Designing an antibody against a carboxymuconolactone decarboxylase-like protein

Let's begin with a lysine. It sits near the end of a helix in our target, a carboxymuconolactone decarboxylase-like domain-containing protein from Rhizodiscina lignyota, and loops from both chains of our antibody Fv gather around it. Every structure here is computed, and every outcome reflects a predicted interface rather than a measured affinity.

The target sequence, possibly one domain of the protein, is: MRLEYTPPNAEDYPPDVQPLVKEITAQRATKGVPLGPLYQTLLISPTFAEPWYRFMQTVRYNSAVPTVYRELSMCRVGAINGAAYEWAHHCPLMIKAGVSEEGAETVRTAARGEAGEGRGLTKEQWTVLRYCDAVSDLKVDDKIFSEMKDLFEGDDKKCLELTMTITSYNAVARFLRAVDVAEMQHVEVGKGTIQHL

The starting antibody is: VH: EVQLVESGGGLVKPGGSLRLSCAASGYTISKYLTHWVRQAPGKGLEWIGYINAENGYTHYNEKFKTRFTISVDKAKNSAYLQMNSLRAEDTAVYYCTRFDIDIAVIDYWGQGTLVTVSS VL: DIQMTQSPSSLSASVGDRVTITCRASEDVLIYVAWYQQKPGKVPKLLIYDASNLFTGVPSRFSGTGSGTDYTLTISSLQPEDVATYFCQQDYLYPFTFGQGTKLEIK

The predicted pose of the binder on its target:
């Protein structure tokens, strides 16, 4: 870790920051779970942490993108960036939404930029995987964008929101690696358990 | 109107086999998952497994995966549950359900069909 | 497997009463709990998904809350047509598992 973590518990923050910390903790789905290392880092600057938090809440919980595709893209970004925390959190949600277990392994292990079919993924799921890789690698062209747009029957809102999901999760992964936040250190994607999910 | 209608339930002897049908209407089965759920008399609901009609992939509760097989016929807009080596504890009402991949939840249920396994 | 413990197993209430039904997961299911209603002789119907989202066409007197392991279904003002059995379900991890049900009756 290249910066100093802020405290894990809301009561140890300045009074004007405590409401934000309490809100973030409640949204982590377990009462009394302290802040994870990402928000302990972001809260070095509450001014940046608050809009980051609210944007990511929108990406996670207020999107017209079908859950199966949103979770697949989050998992794929985790896999290609070595983000074991993101994978551990989102892989169960991708599987619950209907990606097969074989398909989830394909999302974890497919070569970056690989064109493919089968191996547990539908044609639509492969389109999302390929689009995710193209966005992450700055290799989107008219062909892959049109394929993604056809998936959503030309719905610009869904196209925008999927793209924002992919780009925002790449931003998280890059931040975590740049600052060397502990949850990114040396945990292989798809191996072991990350307890602060 | 979204409807799922199960059929093919009845009386069967232990060790026997039975095939249940689920006819879907008001939606295209290949755009959703189809889940099977059962309820034994006086017991809670128990999840059996699902099929993705688009590519034929299945996921089963470990309890059933050696004896039960889920399949689809996209042309008939229908799903099936093949049950083999039936036991008395398999006596239950069997439901087919629709799983909406957009919101990731079971949103519609059929009325159920009764399977009775007895000597 | 994640066990869902639902309580009470049955209850009687008067029209207009506020009714609460609880469901506890044996481990963290984040927010991924659905609630279903099954009226006598009818198919089960989805009421609430993701703990608090009201399904289309469900009356606004139904609400859900919870996170982690503890979840609640509330009927703010009980109506005669709410006589049913109510089930919670976790849909976080396979195998999906259900509460044992709560039979709701009018006094």
């Amino acid at each position: 870790m290249r910066l100093e973590y802020t405290p894990p518990n809301a009561e140890d923050y300045p009074p004007d920051v405590q409401p934000l910390v309490k809100e973030i903790t409640a949204q982590r789905a377990t009462k009394g779970v302290p802040l994870g290392p990402l928000y302990q880092t972001l809260l070095i600057s509450p001014t940046f942490a608050e809009p980051w938090y609210r944007f990511m809440q929108t990406v996670r919980y207020n999107s017209a993108v079908p859950t199966v595709y949103r979770e697949l893209s989050m998992c794929r970004v985790g896999a290609i960036n070595g983000a074991a925390y993101e994978w551990a959190h989102h892989c169960p949600l991708m599987i619950k939404a209907g990606v097969s277990e074989e398909g989830a392994e394909t999302v974890r292990t497919a070569a970056r930029g690989e064109a493919g079919e089968g191996r547990g993924l539908t044609k639509e799921q492969w389109t999302v995987l390929r689009y995710c890789d193209a966005v992450s690698d700055l290799k989107v062209d008219d062909k892959i964008f049109s394929e993604m747009k056809d998936l959503f029957e030309g719905d610009d809102k869904k196209c925008l929101e999927l793209t924002m999901t992919i780009t925002s999760y790449n931003a998280v992964a890059r931040f975590l690696r740049a600052v060397d936040v502990a949850e990114m250190q040396h945990v292989e994607v798809g191996k072991g358990t990350i307890q602060h999910l | 109107e979204v409807q799922l209608v199960e059929s093919g339930g009845g009386l069967v002897k232990p060790g026997g086999s039975l095939r249940l049908s689920c006819a879907a209407s008001g939606y295209t089965i290949s755009k959703y998952l189809t889940h099977w759920v059962r309820q034994a008399p006086g017991k809670g609901l128990e999840w059996i497994g699902y099929i993705n009609a688009e590519n034929g992939y299945t996921h089963y509760n470990e309890k059933f995966k050696t004896r039960f097989t889920i399949s689809v016929d996209k042309a008939k807009n229908s799903a099936y549950l093949q049950m083999n080596s039936l036991r008395a504890e398999d006596t239950a009402v069997y439901y087919c359900t629709r799983f909406d991949i957009d919101i990731a939840v079971i949103d519609y249920w059929g009325q159920g069909t009764l399977v009775t396994v007895s000597s | 497997d994640i066990q869902m413990t639902q309580s009470p197993s049955s209850l009687s209430a008067s029209v207009g009463d506020r009714v609460t039904i609880t469901c506890r997961a044996s481990e963290d299911v984040l927010i991924y709990v659905a609630w279903y209603q099954q009226k006598p002789g009818k198919v089960p119907k989805l009421l609430i998904y993701d703990a608090s989202n009201l399904f289309t066409g469900v009356p606004s007197r139904f609400s859900g809350t919870g996170s982690g392991t503890d979840y609640t279904l509330t009927i703010s003002s009980l109506q005669p047509e709410d006589v049913a059995t109510y089930f919670c379900q976790q849909d976080y991890l396979y195998p999906f598992t259900f509460g044992q049900g709560t039979k709701l009756e009018i006094k």

H: and L: mark the antibody's heavy and light chains, and residues without a prefix belong to the target. Numbering runs sequentially along each chain rather than following an antibody scheme.

Our lysine is Lys96. It forms a salt bridge with L:Asp91 and lies against L:Tyr32, L:Tyr94 and L:Phe96. To one side, CDR-H3 meets Pro66, Thr67 and Val68; to another, CDR-H2 reaches Ser100 and Thr122. A script chooses the replacements, and each step is compared with the best design so far, which we call the parent.

We start with H:E54N and H:F99L together. H:Glu54, in CDR-H2, rests on Thr122 near the negatively charged Glu124, while H:Phe99, in CDR-H3, lies against Ala97. The pair is predicted to diminish binding, so the parent stays. The variant has no reliably modelled arrangement on the target, and this comparison alone cannot tell us which replacement is responsible.

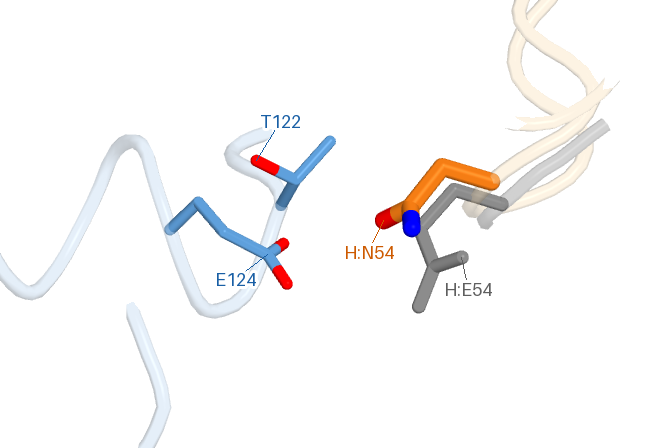
H:E54N beside Thr122 and Glu124, with the old side chain in gray, the new one in orange and target residues in blue. In every panel, a dashed line is a polar contact in that particular model; some don't hold up in repeat predictions, and the text doesn't count them.

Next comes H:I106L, at a CDR-H3 isoleucine that makes no consistent contact with the target. This too is predicted to diminish binding, and we set it aside. No dependable complex emerges, and the contacts offer no explanation. Perhaps isoleucine's branch close to the backbone helps shape the loop in a way leucine cannot.

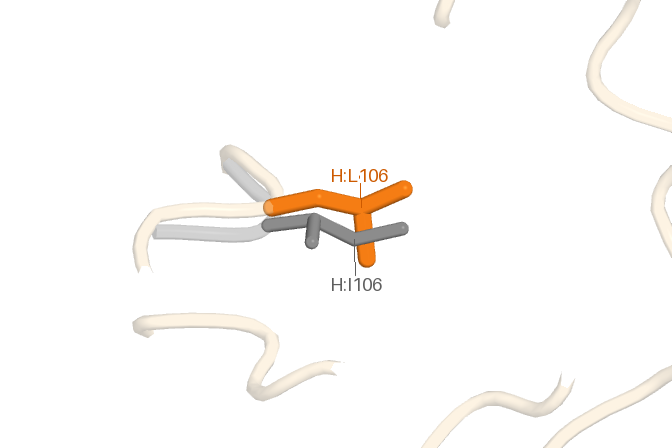
H:I106L, with no target residue near enough to be drawn.

Now take H:F99Q, which exchanges the ring lying on Ala97 for a flexible amide. The prediction is that binding diminishes sharply, and we keep the phenylalanine. Glutamine's contacts cannot be read with confidence, but alanine offers just a methyl group to rest on, which probably suits a broad nonpolar ring better than a polar side chain.

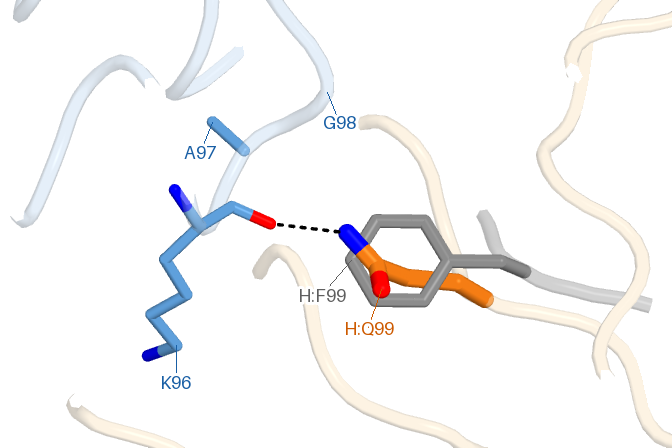
H:F99Q with Lys96, Ala97 and Gly98.

Further along CDR-H3 we try H:A104D. The alanine nestles against Thr67 and Ala97, and its backbone hydrogen-bonds to Lys96. Aspartate here is predicted to diminish binding greatly and is dropped. The placement of the antibody becomes uncertain. Even with a lysine nearby, the likely problem is forcing a larger, charged group into a snug space, away from water.

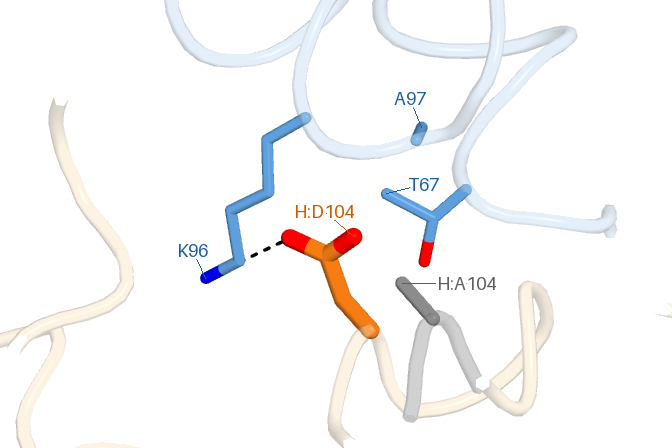
H:A104D with Thr67, Lys96 and Ala97.

The following step combines H:N52F and L:Y94M. H:Asn52, in CDR-H2, only grazes Gly98 and Thr122. L:Tyr94, in CDR-L3, lies against Ile95 and Lys96 and hydrogen-bonds to the lysine's backbone. Together they are predicted to diminish binding, and neither is kept. With no trustworthy model, we can only suggest that methionine misses the tyrosine's ring and hydroxyl, or that phenylalanine crowds CDR-H2.

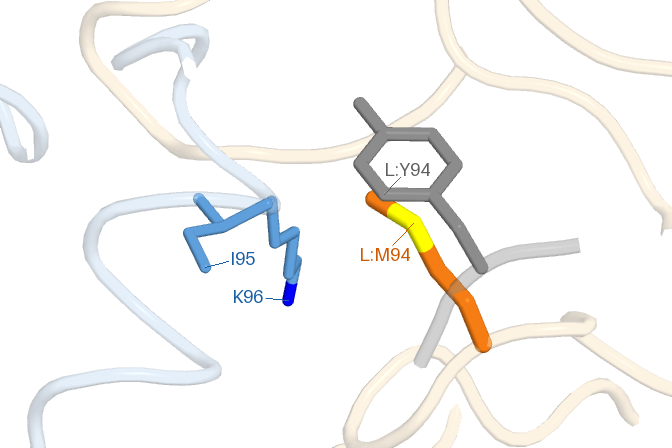
L:Y94M with Ile95 and Lys96.

What about H:Y50H? This CDR-H2 tyrosine brushes the target loop at Gly98, Val99 and Ser100. Histidine is predicted to diminish binding substantially, leaving the parent unchanged. The complex is no longer well defined. Such light contacts hardly explain the loss, though the larger, less polar tyrosine ring may support neighboring antibody loops.

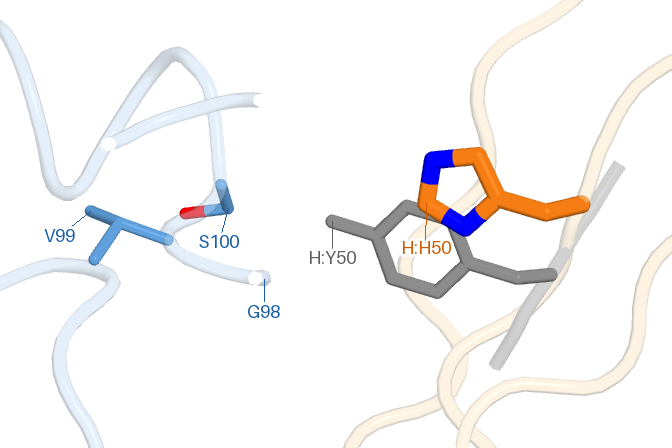
H:Y50H with Gly98, Val99 and Ser100.

We turn to H:D102L with L:L30F. H:Asp102, in CDR-H3, sits against Pro66 and hydrogen-bonds with Thr67, including backbone to backbone. L:Leu30, in CDR-L1, just reaches His89. Predicted binding diminishes steeply, so we discard both. No convincing arrangement is found. Leucine could still make backbone bonds, but it might disturb the loop shape that presents them; the added bulk in CDR-L1 could also be to blame.

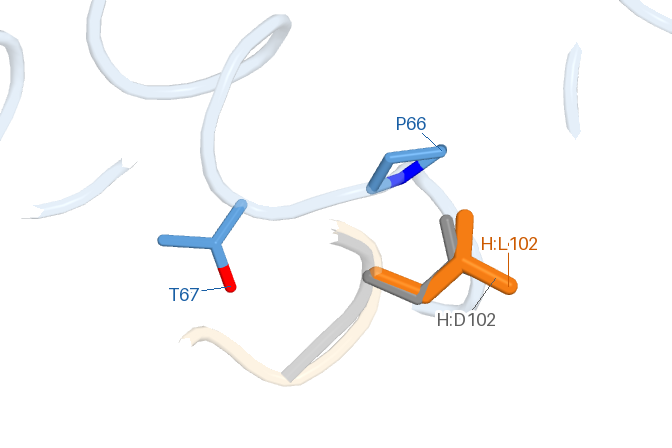
H:D102L with Pro66 and Thr67.

Now we take H:E54N alone. Recall that the glutamate rests on Thr122, close to Glu124. This replacement is predicted to boost binding strongly, and it gives us a new parent. Asparagine keeps the contact with Thr122 without bringing a negative charge near Glu124, so relief of repulsion is the likely reason. Looking back, we can infer that H:F99L was the liability in our first step.

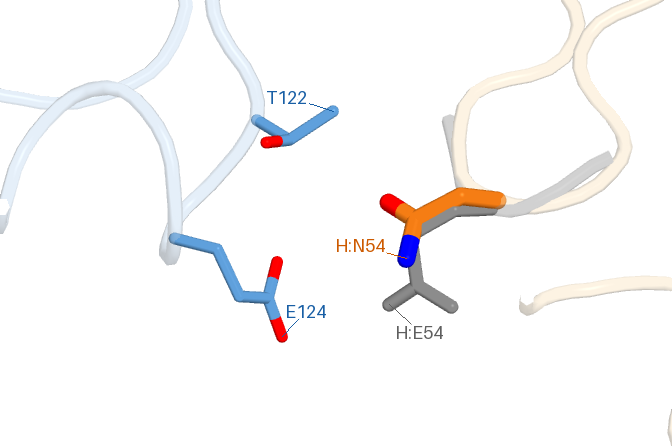
H:E54N with Thr122 and Glu124.

With H:Asn54 in place, we try H:F99H and L:Y32T. The phenylalanine contacts Ala97, and the CDR-L1 tyrosine lies against Leu93 and Lys96. The combination is predicted to diminish binding severely and goes no further. We get no reliable view of the new contacts. Histidine is more polar than phenylalanine, and threonine is much shorter than tyrosine, so either could leave part of this helix poorly covered.

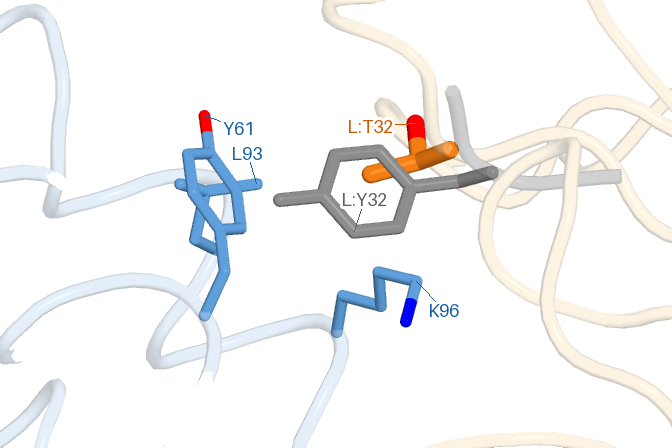
L:Y32T with Tyr61, Leu93 and Lys96.

Another step pairs H:L33D with L:Y32R. H:Leu33, in CDR-H1, skims Ala97 and Gly98, and L:Tyr32 again starts on Leu93 and Lys96. Binding is predicted to diminish by a wide margin, so the parent stands. The modelled docking is unreliable. Arginine may bring a positive charge too near Lys96, and aspartate may be ill suited to a nonpolar spot, but we cannot separate the two.

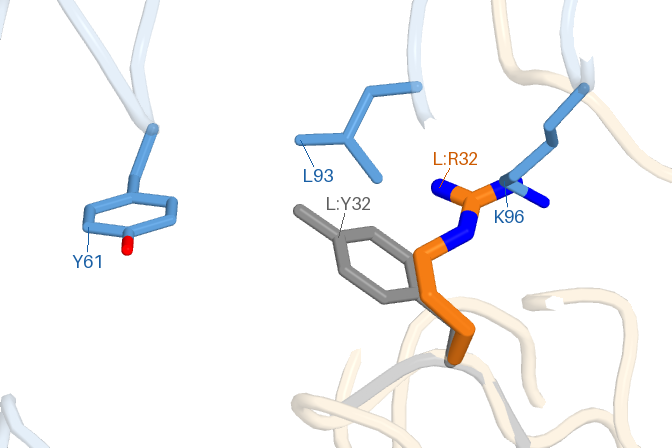
L:Y32R with Tyr61, Leu93 and Lys96, the variant overlaid on the earlier design's pose.

Consider H:N55D with H:F99L. H:Asn55, in CDR-H2, leans on Thr122, and H:Phe99 on Ala97. These are predicted to diminish binding heavily, and we retain neither. Their contacts remain uncertain. Leucine at this position is already suspect, and aspartate may restore unwelcome negative charge near Glu124, though its own effect is unknown.

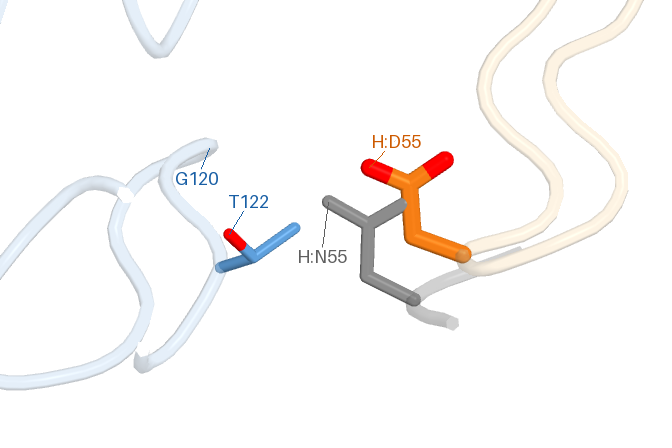
H:N55D with Gly120 and Thr122.

Then come H:Y57P and H:A104V. In this parent the CDR-H2 tyrosine rests on Ser100, while the alanine fits against Thr67 and Ala97 with its backbone bonded to Lys96. We see binding predicted to diminish greatly, and we pass over the pair. No clear complex forms in the model. Proline removes a ring contact and constrains the backbone, while valine, like aspartate before it, may be too large for alanine's place. Either could account for the result.

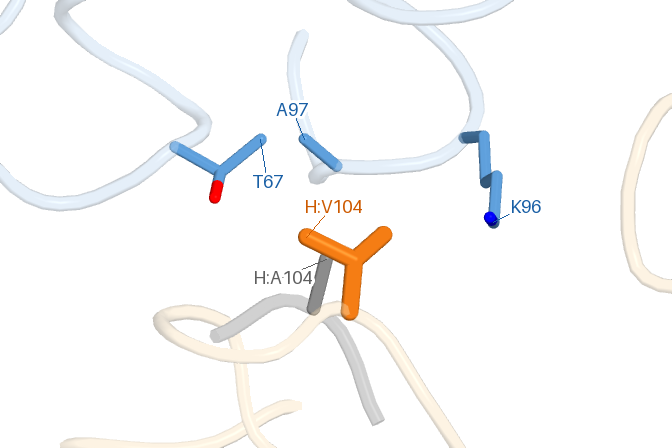
H:A104V with Thr67, Lys96 and Ala97.

Now look at H:Y32H in CDR-H1 with H:D100S in CDR-H3. Neither original residue touches the target consistently. The pair is predicted to boost binding greatly and becomes the parent. The new residues make no steady contact either, so direct interactions do not explain the gain. Removing a negative charge or letting CDR-H3 settle differently might help, but neither replacement can claim the credit alone.

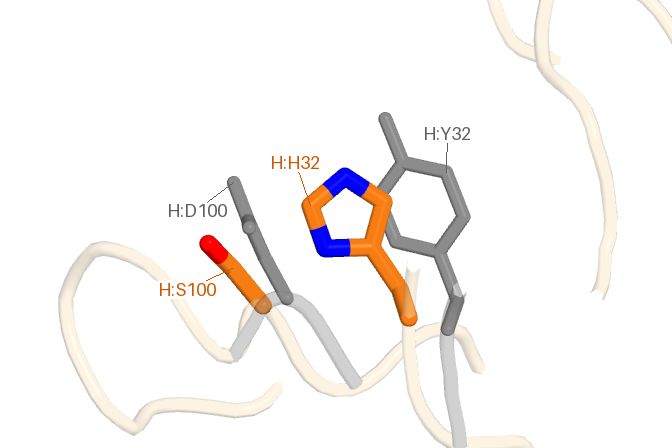
H:Y32H and H:D100S, with no target residue near enough to be drawn.

From that parent we try H:Y50R. The tyrosine now lightly touches Ile95, Gly98 and Val99. Arginine is predicted to diminish binding sharply, so tyrosine stays. The antibody again lacks a dependable placement. Since histidine also fared poorly here, the position may need tyrosine's broad, uncharged ring for structural support.

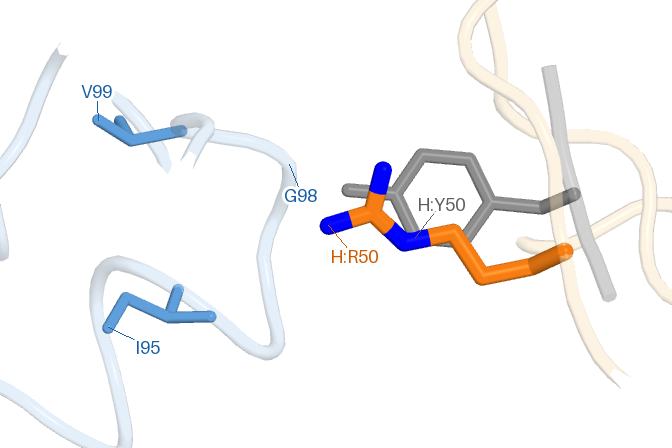
H:Y50R with Ile95, Gly98 and Val99.

The best design overall therefore carries H:Y32H, H:E54N and H:D100S. It has a confidently modelled interface and is predicted to bind far better than the start. Compared with the start, it gains backbone hydrogen bonds from H:Ile101 to Thr67 and Val68, and a hydrogen bond from the framework residue L:Ser67 to the backbone of Ala29.

Its sequence is: VH: EVQLVESGGGLVKPGGSLRLSCAASGYTISKHLTHWVRQAPGKGLEWIGYINANNGYTHYNEKFKTRFTISVDKAKNSAYLQMNSLRAEDTAVYYCTRFSIDIAVIDYWGQGTLVTVSS VL: DIQMTQSPSSLSASVGDRVTITCRASEDVLIYVAWYQQKPGKVPKLLIYDASNLFTGVPSRFSGTGSGTDYTLTISSLQPEDVATYFCQQDYLYPFTFGQGTKLEIK

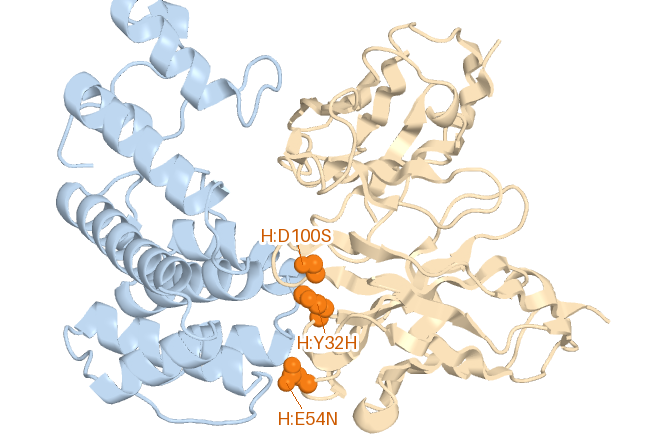
The final complex, with the target in pale blue, the antibody in pale orange and side chains that differ from the start as orange spheres.

So what does this target want? The predictions favor surrounding Lys96 and its helix, with the acidic L:Asp91 meeting the charge and L:Tyr32, L:Tyr92 and L:Tyr94 covering Pro92, Leu93, Ile95 and the lysine itself. They favor a CDR-H3 whose backbone pairs with Thr67 and Val68, with a large nonpolar ring at H:Phe99 and a very small side chain at H:Ala104, both against Ala97. Near Thr122 and Glu124, they favor a neutral polar residue such as H:Asn54.

Avoid negative charge facing Glu124, and bulk or charge in the alanine's tight space. Be cautious, too, about residues that seem idle. The predictions favor keeping H:Tyr50 and H:Ile106, and adopting H:His32 with H:Ser100 as a pair, although these touch the target lightly if at all.